Designing a minibinder for a PocR domain-containing protein

The target is a PocR domain-containing protein from Thermodesulfobacteriota.

Target sequence: MELVDLCSLETWAALEKDIHDRSGLNPAVFNVDGIRVNPNPLWPNRLCPEIKANPKGQAFICATAHMNLANTARQQRQAVIEECDAGMVKLVVPIFFEGTFLGAAGGCGLLLGDGEVETFLVAKITEMPEEKIERLSEAIPSISEQKAQALADFIQERIEGIVANYKARH

Starting minibinder: KKRKKRKNTKKDKKYKKRKKKRRIRKRAIKFLRKISFLKEELEDMEDDGDSDEEEIEFRKEEFDLYVELFKDLLEMLKKQ

Here is the predicted structure of the unmutated complex.
Amino acid sequence: MELVDLCSLETWAALEKDIHDRSGLNPAVFNVDGIRVNPNPLWPNRLCPEIKANPKGQAFICATAHMNLANTARQQRQAVIEECDAGMVKLVVPIFFEGTFLGAAGGCGLLLGDGEVETFLVAKITEMPEEKIERLSEAIPSISEQKAQALADFIQERIEGIVANYKARH
Amino acid sequence: KKRKKRKNTKKDKKYKKRKKKRRIRKRAIKFLRKISFLKEELEDMEDDGDSDEEEIEFRKEEFDLYVELFKDLLEMLKKQ
């Protein structure tokens, strides 16, 4: 069973749009390999696109955060909300069908509460100058912990609806 | 809604320094766990004669990066 067996890519894209519209996050649905089912980033800031375009930034910040949080969410069978090493929120809601982990939905790219960009870590990993990182970090929006949890609950309810609709058809 | 200036008061600066120190400690623990995991993975791969040399080299680079980052985080804590 794959994510596209539960519903169409268009249905997953609608969830991604709703996540972004509700929160401002860069939304995503990821399969079990940590690959986006729809390659449609909605960047809430100018820093994250630069990190992701950098091979070490992608590998050691973005992919690492997803792997760690998705694995935790899989094991706990619960949504996980933490900060990546760049200091931005990462929200992951696991997707299960009849006990089998199929992937995760969520988003990233805002500051969590009064969090800050980890300029020193980004500079060390990507080798970008700190002054450039500070410019790219200007005006990054934040999301409260309470709003992040409410979004996770919304995503969970939507996933449950998708699974229920699949079961009703089969 | 009042303008928020986190650098305008002595109390705000002290709170932010404590919060930053806690974040640095949290990341240091996370990196130490990652270092330990990578060390075990590298030992397993080097014992396996069929392991890809490029994959081993990538894991060695990843290990060295996290060790360097961990040392830098400890130095930042030491300066506090």
């Amino acid at each position: 069973m794959e994510l596209v067996d539960l519903c169409s890519l268009e249905t997953w894209a609608a969830l991604e749009k709703d996540i972004h519209d509700r929160s401002g996050l860069n939304p995503a649905v990821f399969n079990v390999d940590g690959i986006r089912v729809n390659p449609n980033p909605l960047w809430p800031n100018r820093l994250c696109p630069e990190i992701k375009a950098n091979p070490k930034g992608q590998a050691f910040i973005c992919a690492t955060a997803h792997m760690n949080l998705a694995n935790t969410a899989r094991q706990q069978r619960q949504a996980v909300i933490e900060e990546c090493d760049a200091g931005m929120v990462k929200l992951v809601v696991p997707i299960f069908f009849e006990g089998t982990f199929l992937g995760a939905a969520g988003g990233c790219g805002l500051l969590l509460g009064d969090g800050e960009v980890e300029t020193f870590l980004v500079a060390k990993i990507t080798e970008m100058p700190e002054e450039k990182i500070e410019r790219l970090s200007e005006a990054i929006p934040s999301i409260s912990e309470q709003k992040a949890q409410a979004l996770a609950d919304f995503i969970q309810e939507r996933i449950e609806g998708i699974v229920a609709n699949y079961k009703a058809r089969h | 809604k009042k303008r928020k200036k986190r650098k305008n008061t002595k109390k705000d600066k002290k709170y932010k320094k404590r919060k930053k120190k806690r974040r640095i400690r949290k990341r240091a623990i996370k990196f130490l766990r990652k270092i330990s995991f990578l060390k075990e993975e590298l030992e397993d791969m080097e014992d396996d004669g069929d392991s890809d040399e490029e994959e081993i080299e990538f894991r060695k680079e990843e290990f060295d990066l996290y060790v360097e980052l961990f040392k830098d985080l400890l130095e930042m804590l030491k300066k506090q």

All structures and binding effects here are model predictions, so experiments might show something different.

Problem: Is predicted binding better after changing the binder's tyrosine 66 to phenylalanine?

Solution: Better, yes, and this mutant becomes the reference, the design to build on and compare against. The starting binder has no reliable placement on the target. Now Phe66, in the second helix, rests against the target's Asp85 and Leu121. Removing the hydroxyl probably makes the ring easier to bury.

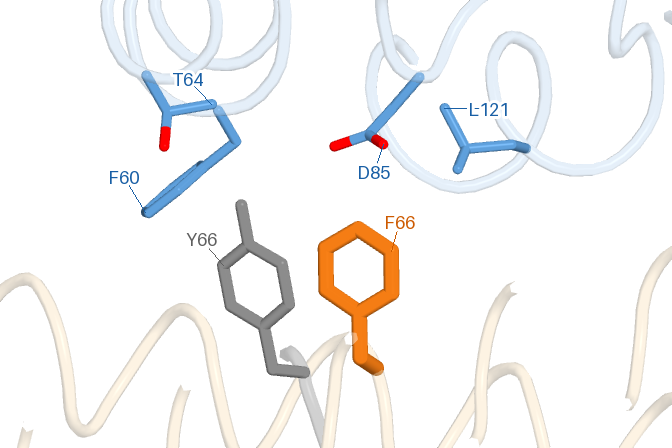
Tyrosine 66 to phenylalanine near the target's Phe60, Thr64, Asp85 and Leu121, with the old side chain gray, the new one orange and target residues blue. Here and below, any dashes link polar atoms that lie close in one sampled model; only those that persist from model to model count as bonds in the text.

Problem: Is predicted binding diminished by lysine 34 to arginine together with methionine 76 to phenylalanine?

Solution: Yes, diminished, so the reference stays. Lys34, in the first helix, forms a salt bridge with the target's Asp85, and Met76, in the second, touches its Phe120. The mutant cannot be placed reliably. Either bulkier side chain might fit poorly.

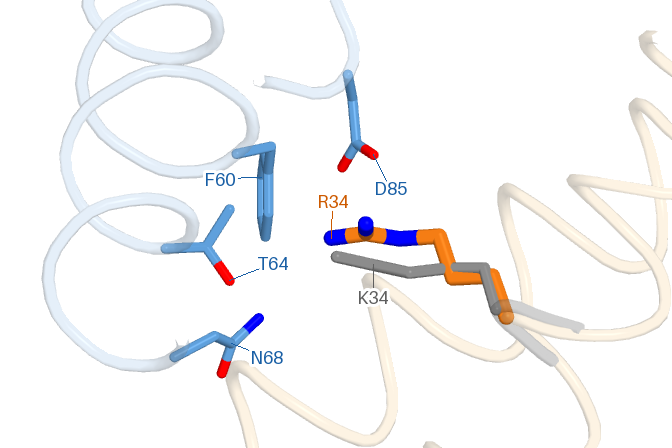
Lysine 34 to arginine, overlaid on the earlier pose, near the target's Phe60, Thr64, Asn68 and Asp85.

Problem: After glutamate 62 to glycine, leucine 65 to phenylalanine and leucine 69 to glutamate, does predicted binding go down?

Solution: Yes, it goes down, and all three are dropped. In the reference, Glu62 hydrogen-bonds to the target's Thr64, while the leucines cover its Phe60, Phe120, Leu121, Lys124 and Ile125. The mutant's pose is uncertain. A charge on that largely greasy surface is one suspect, and helix-weakening glycine another.

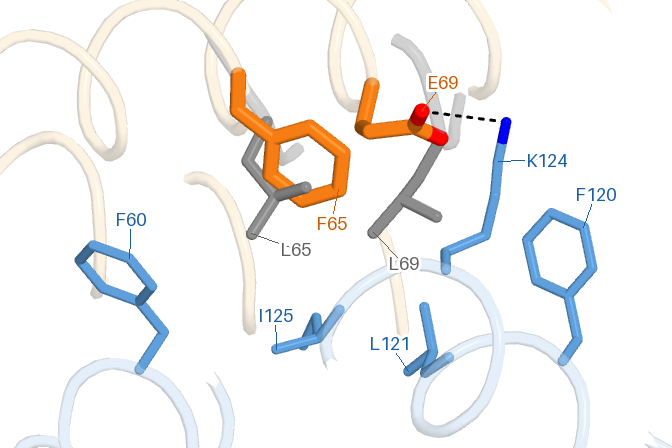
Leucine 69 to glutamate and leucine 65 to phenylalanine near the target's Phe60, Phe120, Leu121, Lys124 and Ile125.

Problem: How is predicted binding affected by phenylalanine 37 to alanine plus glutamate 75 to glutamine?

Solution: Negatively, and neither is kept. No dependable pose emerges. The binder's Phe37 lies against the target's Asn68, whereas Glu75 has no lasting partner, so losing the ring seems the likelier cause.

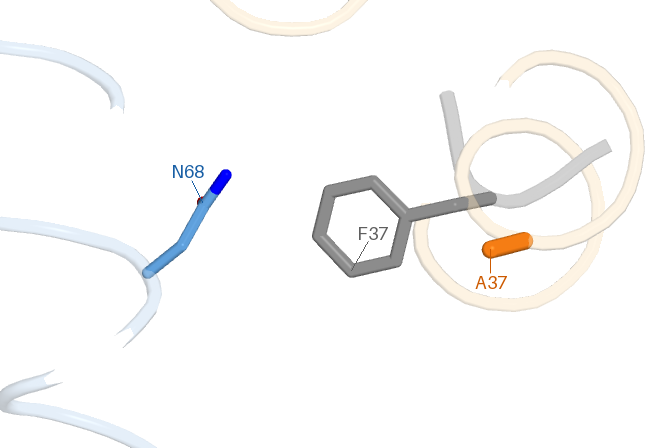
Phenylalanine 37 to alanine beside the target's Asn68.

Problem: Is binding predicted to be better after glutamate 62 to glutamine?

Solution: No, it's worse, and the reference stands. Gln62 still touches the target's Phe60 but lacks glutamate's hydrogen bond to Thr64. The binder's Phe37 and Leu65 also lose contact with the target's Asn68 and Phe60, respectively, suggesting a looser fit.

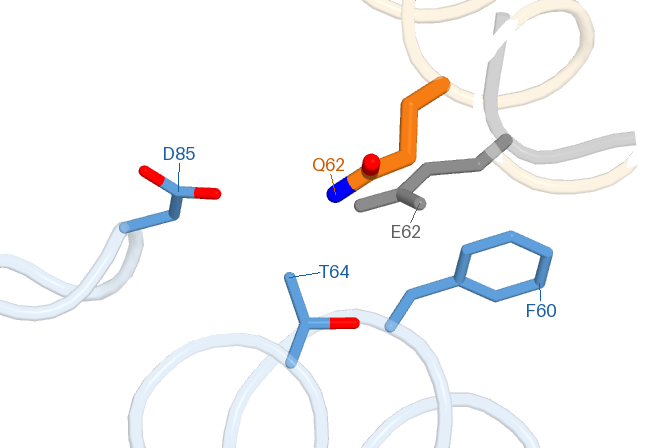
Glutamate 62 to glutamine near the target's Phe60, Thr64 and Asp85.

Problem: Is modelled binding diminished in the phenylalanine 37 to isoleucine mutant?

Solution: Yes, diminished, so Phe37 stays. Its contact with the target's Asn68 gives way to an uncertain pose. Isoleucine is hydrophobic too, so this arrangement may need the ring's reach or flat shape.

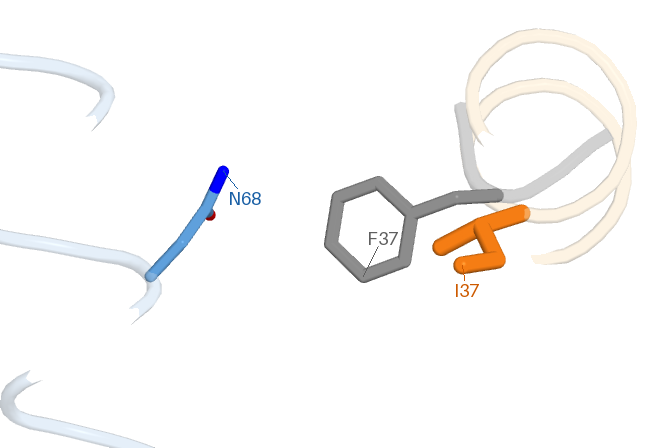
Phenylalanine 37 to isoleucine beside the target's Asn68.

Problem: After arginine 27 to tryptophan and phenylalanine 31 to tyrosine, does predicted binding go down?

Solution: No, it goes up sharply, making this the new reference. In the first helix, Arg27's salt bridge with the target's Glu118 is replaced by a tryptophan that spreads over Asp85, Glu118 and Leu121 and hydrogen-bonds to Glu118. Tyr31 keeps phenylalanine's contact with the target's Leu121 and adds a hydrogen bond to Asp85. Rings bearing hydrogen-bond donors plausibly suit this mix of acidic and greasy surface, though the credit cannot be divided.

The pose also shifts. The binder's Tyr15 and Lys19 reach the target's Asp114, while Lys30 gives up salt bridges with the target's Glu83 and Glu118, and Lys34 its bridge with Asp85.

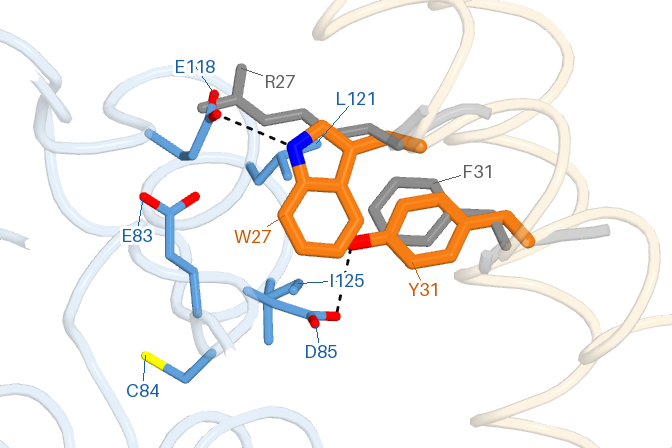
Arginine 27 to tryptophan and phenylalanine 31 to tyrosine, with the old binder overlaid on the new pose, near the target's Glu83, Asp85, Glu118 and Leu121.

Problem: How is predicted binding affected by glutamate 62 to glutamine in this new setting?

Solution: It isn't, really, and the substitution is not kept. Both side chains touch the target's Phe60, and this time it is glutamine that hydrogen-bonds to Thr64. Elsewhere gains and losses may cancel: Lys34 replaces Lys30 as partner to the target's Asp85, for example. The same substitution can evidently behave differently once the pose changes.

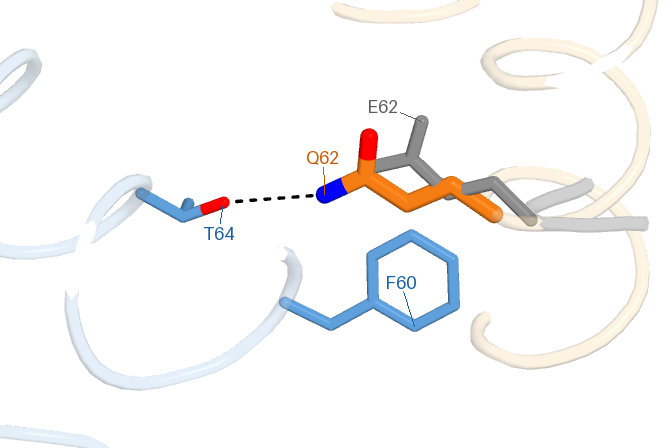
Glutamate 62 to glutamine beside the target's Phe60 and Thr64.

Problem: Is computed binding better after lysine 34 to threonine and glutamate 68 to tryptophan?

Solution: No, it's much worse, and both are discarded. Lys34 only grazes the target's Thr64, and threonine finds no steady partner. The binder's Trp68 still touches the target's Lys124 but cannot form glutamate's salt bridge, and Phe66 leaves the target's Phe60 and Ile125. The lost charge pair is a plausible cause, though it is not tested alone.

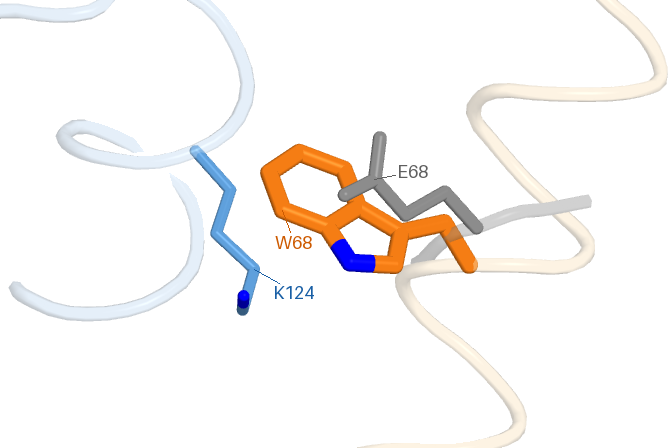
Glutamate 68 to tryptophan beside the target's Lys124.

Problem: Is predicted binding diminished in the tryptophan 27 to valine mutant?

Solution: Yes, greatly, so Trp27 stays. Valine retains the contact with the target's Leu121 but reaches neither Asp85 nor Glu118, and its side chain cannot hydrogen-bond. The binder's Lys19 and Lys26 also lose salt bridges to the target's Glu116 and Glu83. This lone substitution suggests that tryptophan anchors the first helix.

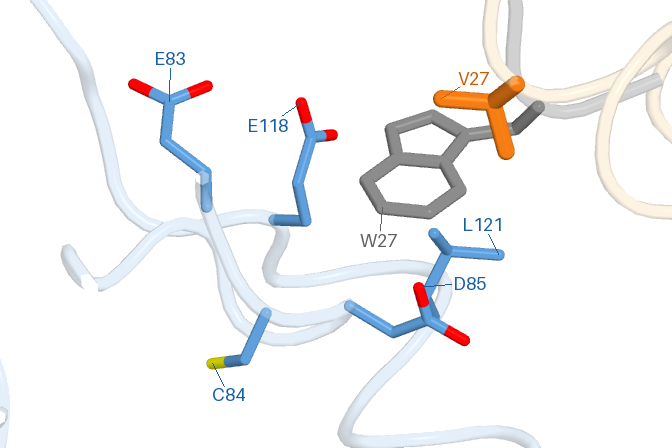
Tryptophan 27 to valine near the target's Glu83, Cys84, Asp85, Glu118 and Leu121.

Problem: After leucine 69 to glutamine, does predicted binding go down?

Solution: Yes, a long way, and leucine is retained. Leu69 nestles against the target's Lys124 and Ile125, whereas the mutant has no trustworthy pose. Glutamine is similar in size, so its polarity is the likely problem.

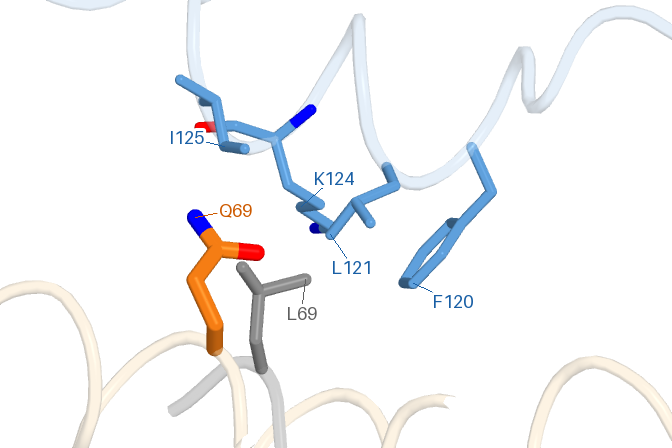
Leucine 69 to glutamine near the target's Phe120, Leu121, Lys124 and Ile125.

Problem: How is modelled binding affected by tyrosine 31 to phenylalanine, leucine 65 to phenylalanine and leucine 69 to alanine?

Solution: Very negatively, and the reference stands. The binder no longer settles into a clear position. It loses the hydroxyl that bonds to the target's Asp85, adds bulk against Phe60 and Ile125, and shortens the side chain facing Lys124. Any of these could contribute.

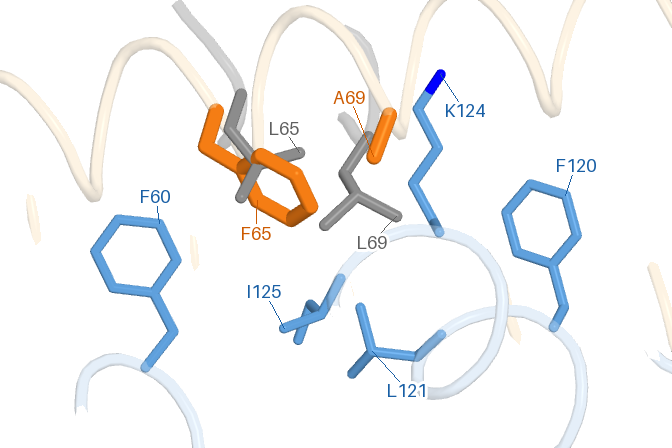
Leucine 65 to phenylalanine and leucine 69 to alanine near the target's Phe60, Leu121, Lys124 and Ile125.

Problem: Is predicted binding better after glutamate 62 to aspartate and leucine 65 to tryptophan?

Solution: No, it's far worse, so neither is kept. Both original residues touch the target's Phe60, Leu65 also meets Ile125, and the mutant's placement is unreliable. Position 65 may lack room for a ring, but the shorter aspartate could also be responsible.

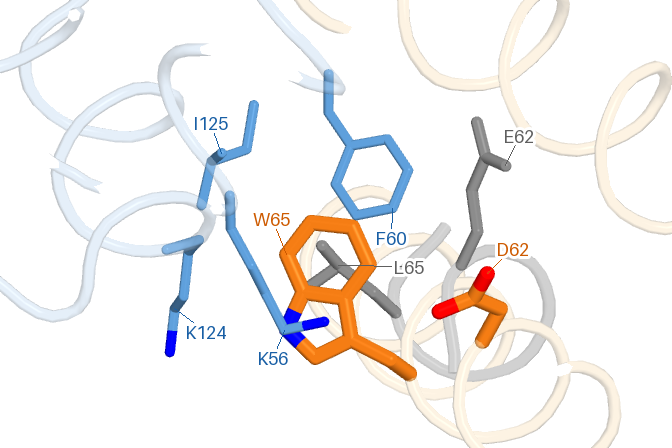
Leucine 65 to tryptophan and glutamate 62 to aspartate near the target's Lys56, Phe60, Lys124 and Ile125.

Problem: Is predicted binding diminished by phenylalanine 58 to isoleucine, aspartate 72 to asparagine and methionine 76 to glutamine?

Solution: Yes, severely, and all are dropped. Position 58 loses the target's Phe60, and positions 72 and 76 lose its Phe120. Neutral Asn72 still touches the target's Lys124, but without a salt bridge. The second helix seems to lose its grip at both ends.

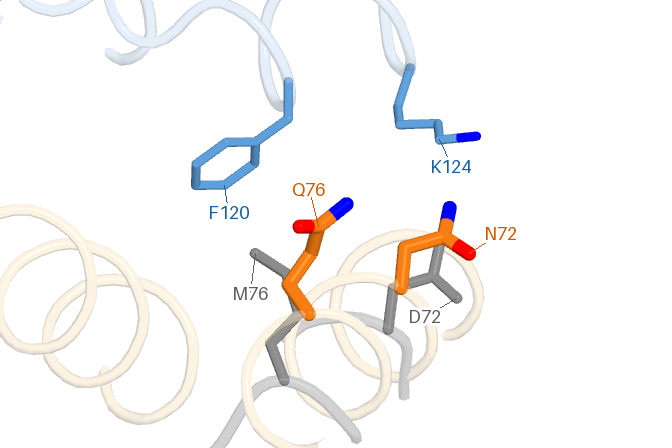
Aspartate 72 to asparagine and methionine 76 to glutamine near the target's Phe120 and Lys124.

Problem: After glutamate 75 to glutamine alone, does predicted binding go down?

Solution: No, it stays about level, and the reference is unchanged. Neither side chain makes lasting contact with the target. This fits the suspicion that losing Phe37 hurt the earlier double mutant, although the pose has since shifted.

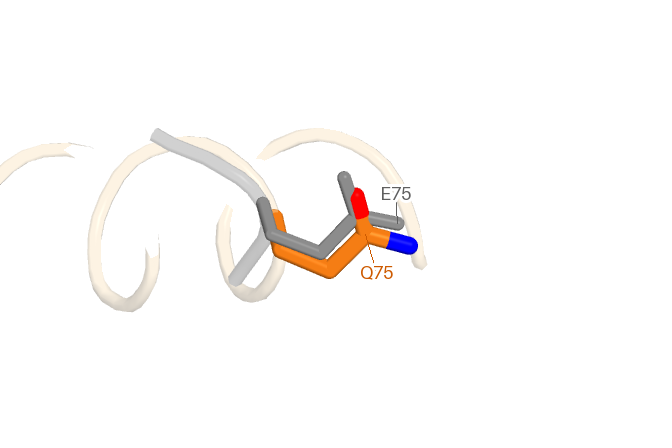
Glutamate 75 to glutamine, with no target residue close enough to draw.

Problem: How is predicted binding affected by glutamate 62 to leucine with glutamate 68 to lysine?

Solution: Very negatively, so both are discarded. Leu62 preserves the contact with the target's Phe60, but the binder's Lys68 loses glutamate's salt bridge to the target's Lys124 and may be repelled by it. Farther away, Tyr15 loses its hydrogen bond to the target's Asp114. Again a large drop accompanies removal of the acid at position 68, and again another substitution clouds the cause.

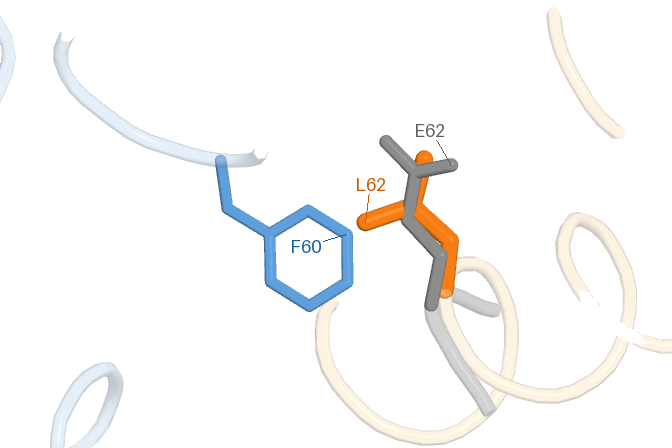
Glutamate 62 to leucine beside the target's Phe60.

Problem: Is predicted binding better after lysine 34 to aspartate, glutamate 62 to glutamine and aspartate 72 to glutamate?

Solution: Better, yes, and all three enter the reference. Where lysine only brushes the target's Thr64, Asp34 hydrogen-bonds to its Asn68. Gln62 adds a hydrogen bond to the target's Thr64, and the longer Glu72 preserves both the Phe120 contact and the Lys124 salt bridge. The binder's Glu61 also pairs with the target's Lys56, though a few packing contacts elsewhere disappear. Gln62 alone makes little difference to the previous reference, so the gain probably involves the other substitutions or the combination.

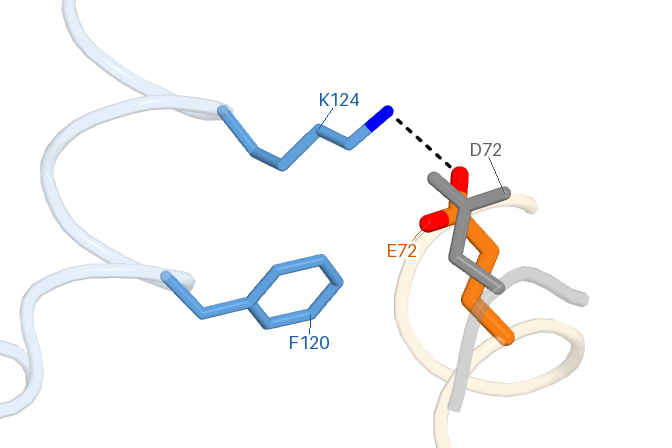
Aspartate 72 to glutamate near the target's Phe120 and Lys124.

Problem: Is predicted binding diminished by lysine 10 to proline, tyrosine 15 to lysine and leucine 69 to isoleucine?

Solution: No, it is essentially unchanged, and the reference stays. Position 10 has no steady contact either way. Lys15 lacks tyrosine's hydrogen bond to the target's Asp114, which may therefore be dispensable. Ile69 keeps leucine's contacts with the target's Lys124 and Ile125, consistent with a need for a sizeable hydrophobic side chain.

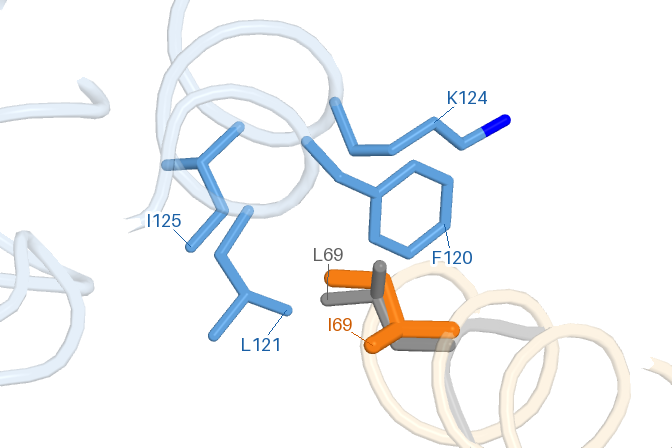
Leucine 69 to isoleucine near the target's Phe120, Leu121, Lys124 and Ile125.

The best design overall carries Trp27, Tyr31, Asp34, Gln62, Phe66 and Glu72. It is predicted to bind far better than the start, with a confidently modelled interface.

Final minibinder: KKRKKRKNTKKDKKYKKRKKKRRIRKWAIKYLRDISFLKEELEDMEDDGDSDEEEIEFRKEQFDLFVELFKELLEMLKKQ

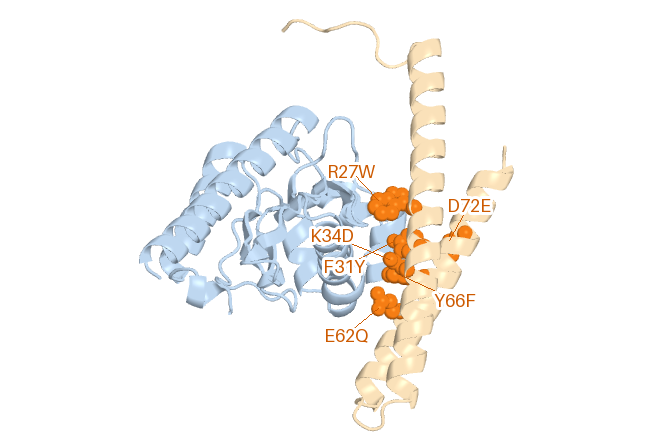
The final complex, with the target pale blue, the binder pale orange and side chains that differ from the start as orange spheres.

So what does this target want? On the binder's first helix, the predictions favor aromatic hydrogen-bond donors: Trp27 over the target's Glu83, Cys84, Asp85, Glu118 and Leu121, and Tyr31 at its Asp85 and Leu121. Around them, Lys19, Arg23, Lys26 and Lys30 pair with the target's acidic Asp114, Glu83, Glu118 and Asp85, while Asp34 bonds to its Asn68.

On the second helix, they favor a hydrophobic face. Phe58, Leu65 and Phe66 gather around the target's Phe60, leucine or isoleucine at 69 meets its Lys124 and Ile125, and Met76 covers its Phe120. Polar partners border that face, with Gln62 at the target's Thr64, Glu61 at its Lys56 and Glu72 at its Lys124.

The clearest things to avoid, according to the predictions, are a small side chain such as valine at binder position 27 and a polar one at 69, along with replacing Phe37 in the earlier pose. Rings at 65 and removal of the acids at 68 and 72 also look unfavorable, though that evidence comes only from combined substitutions.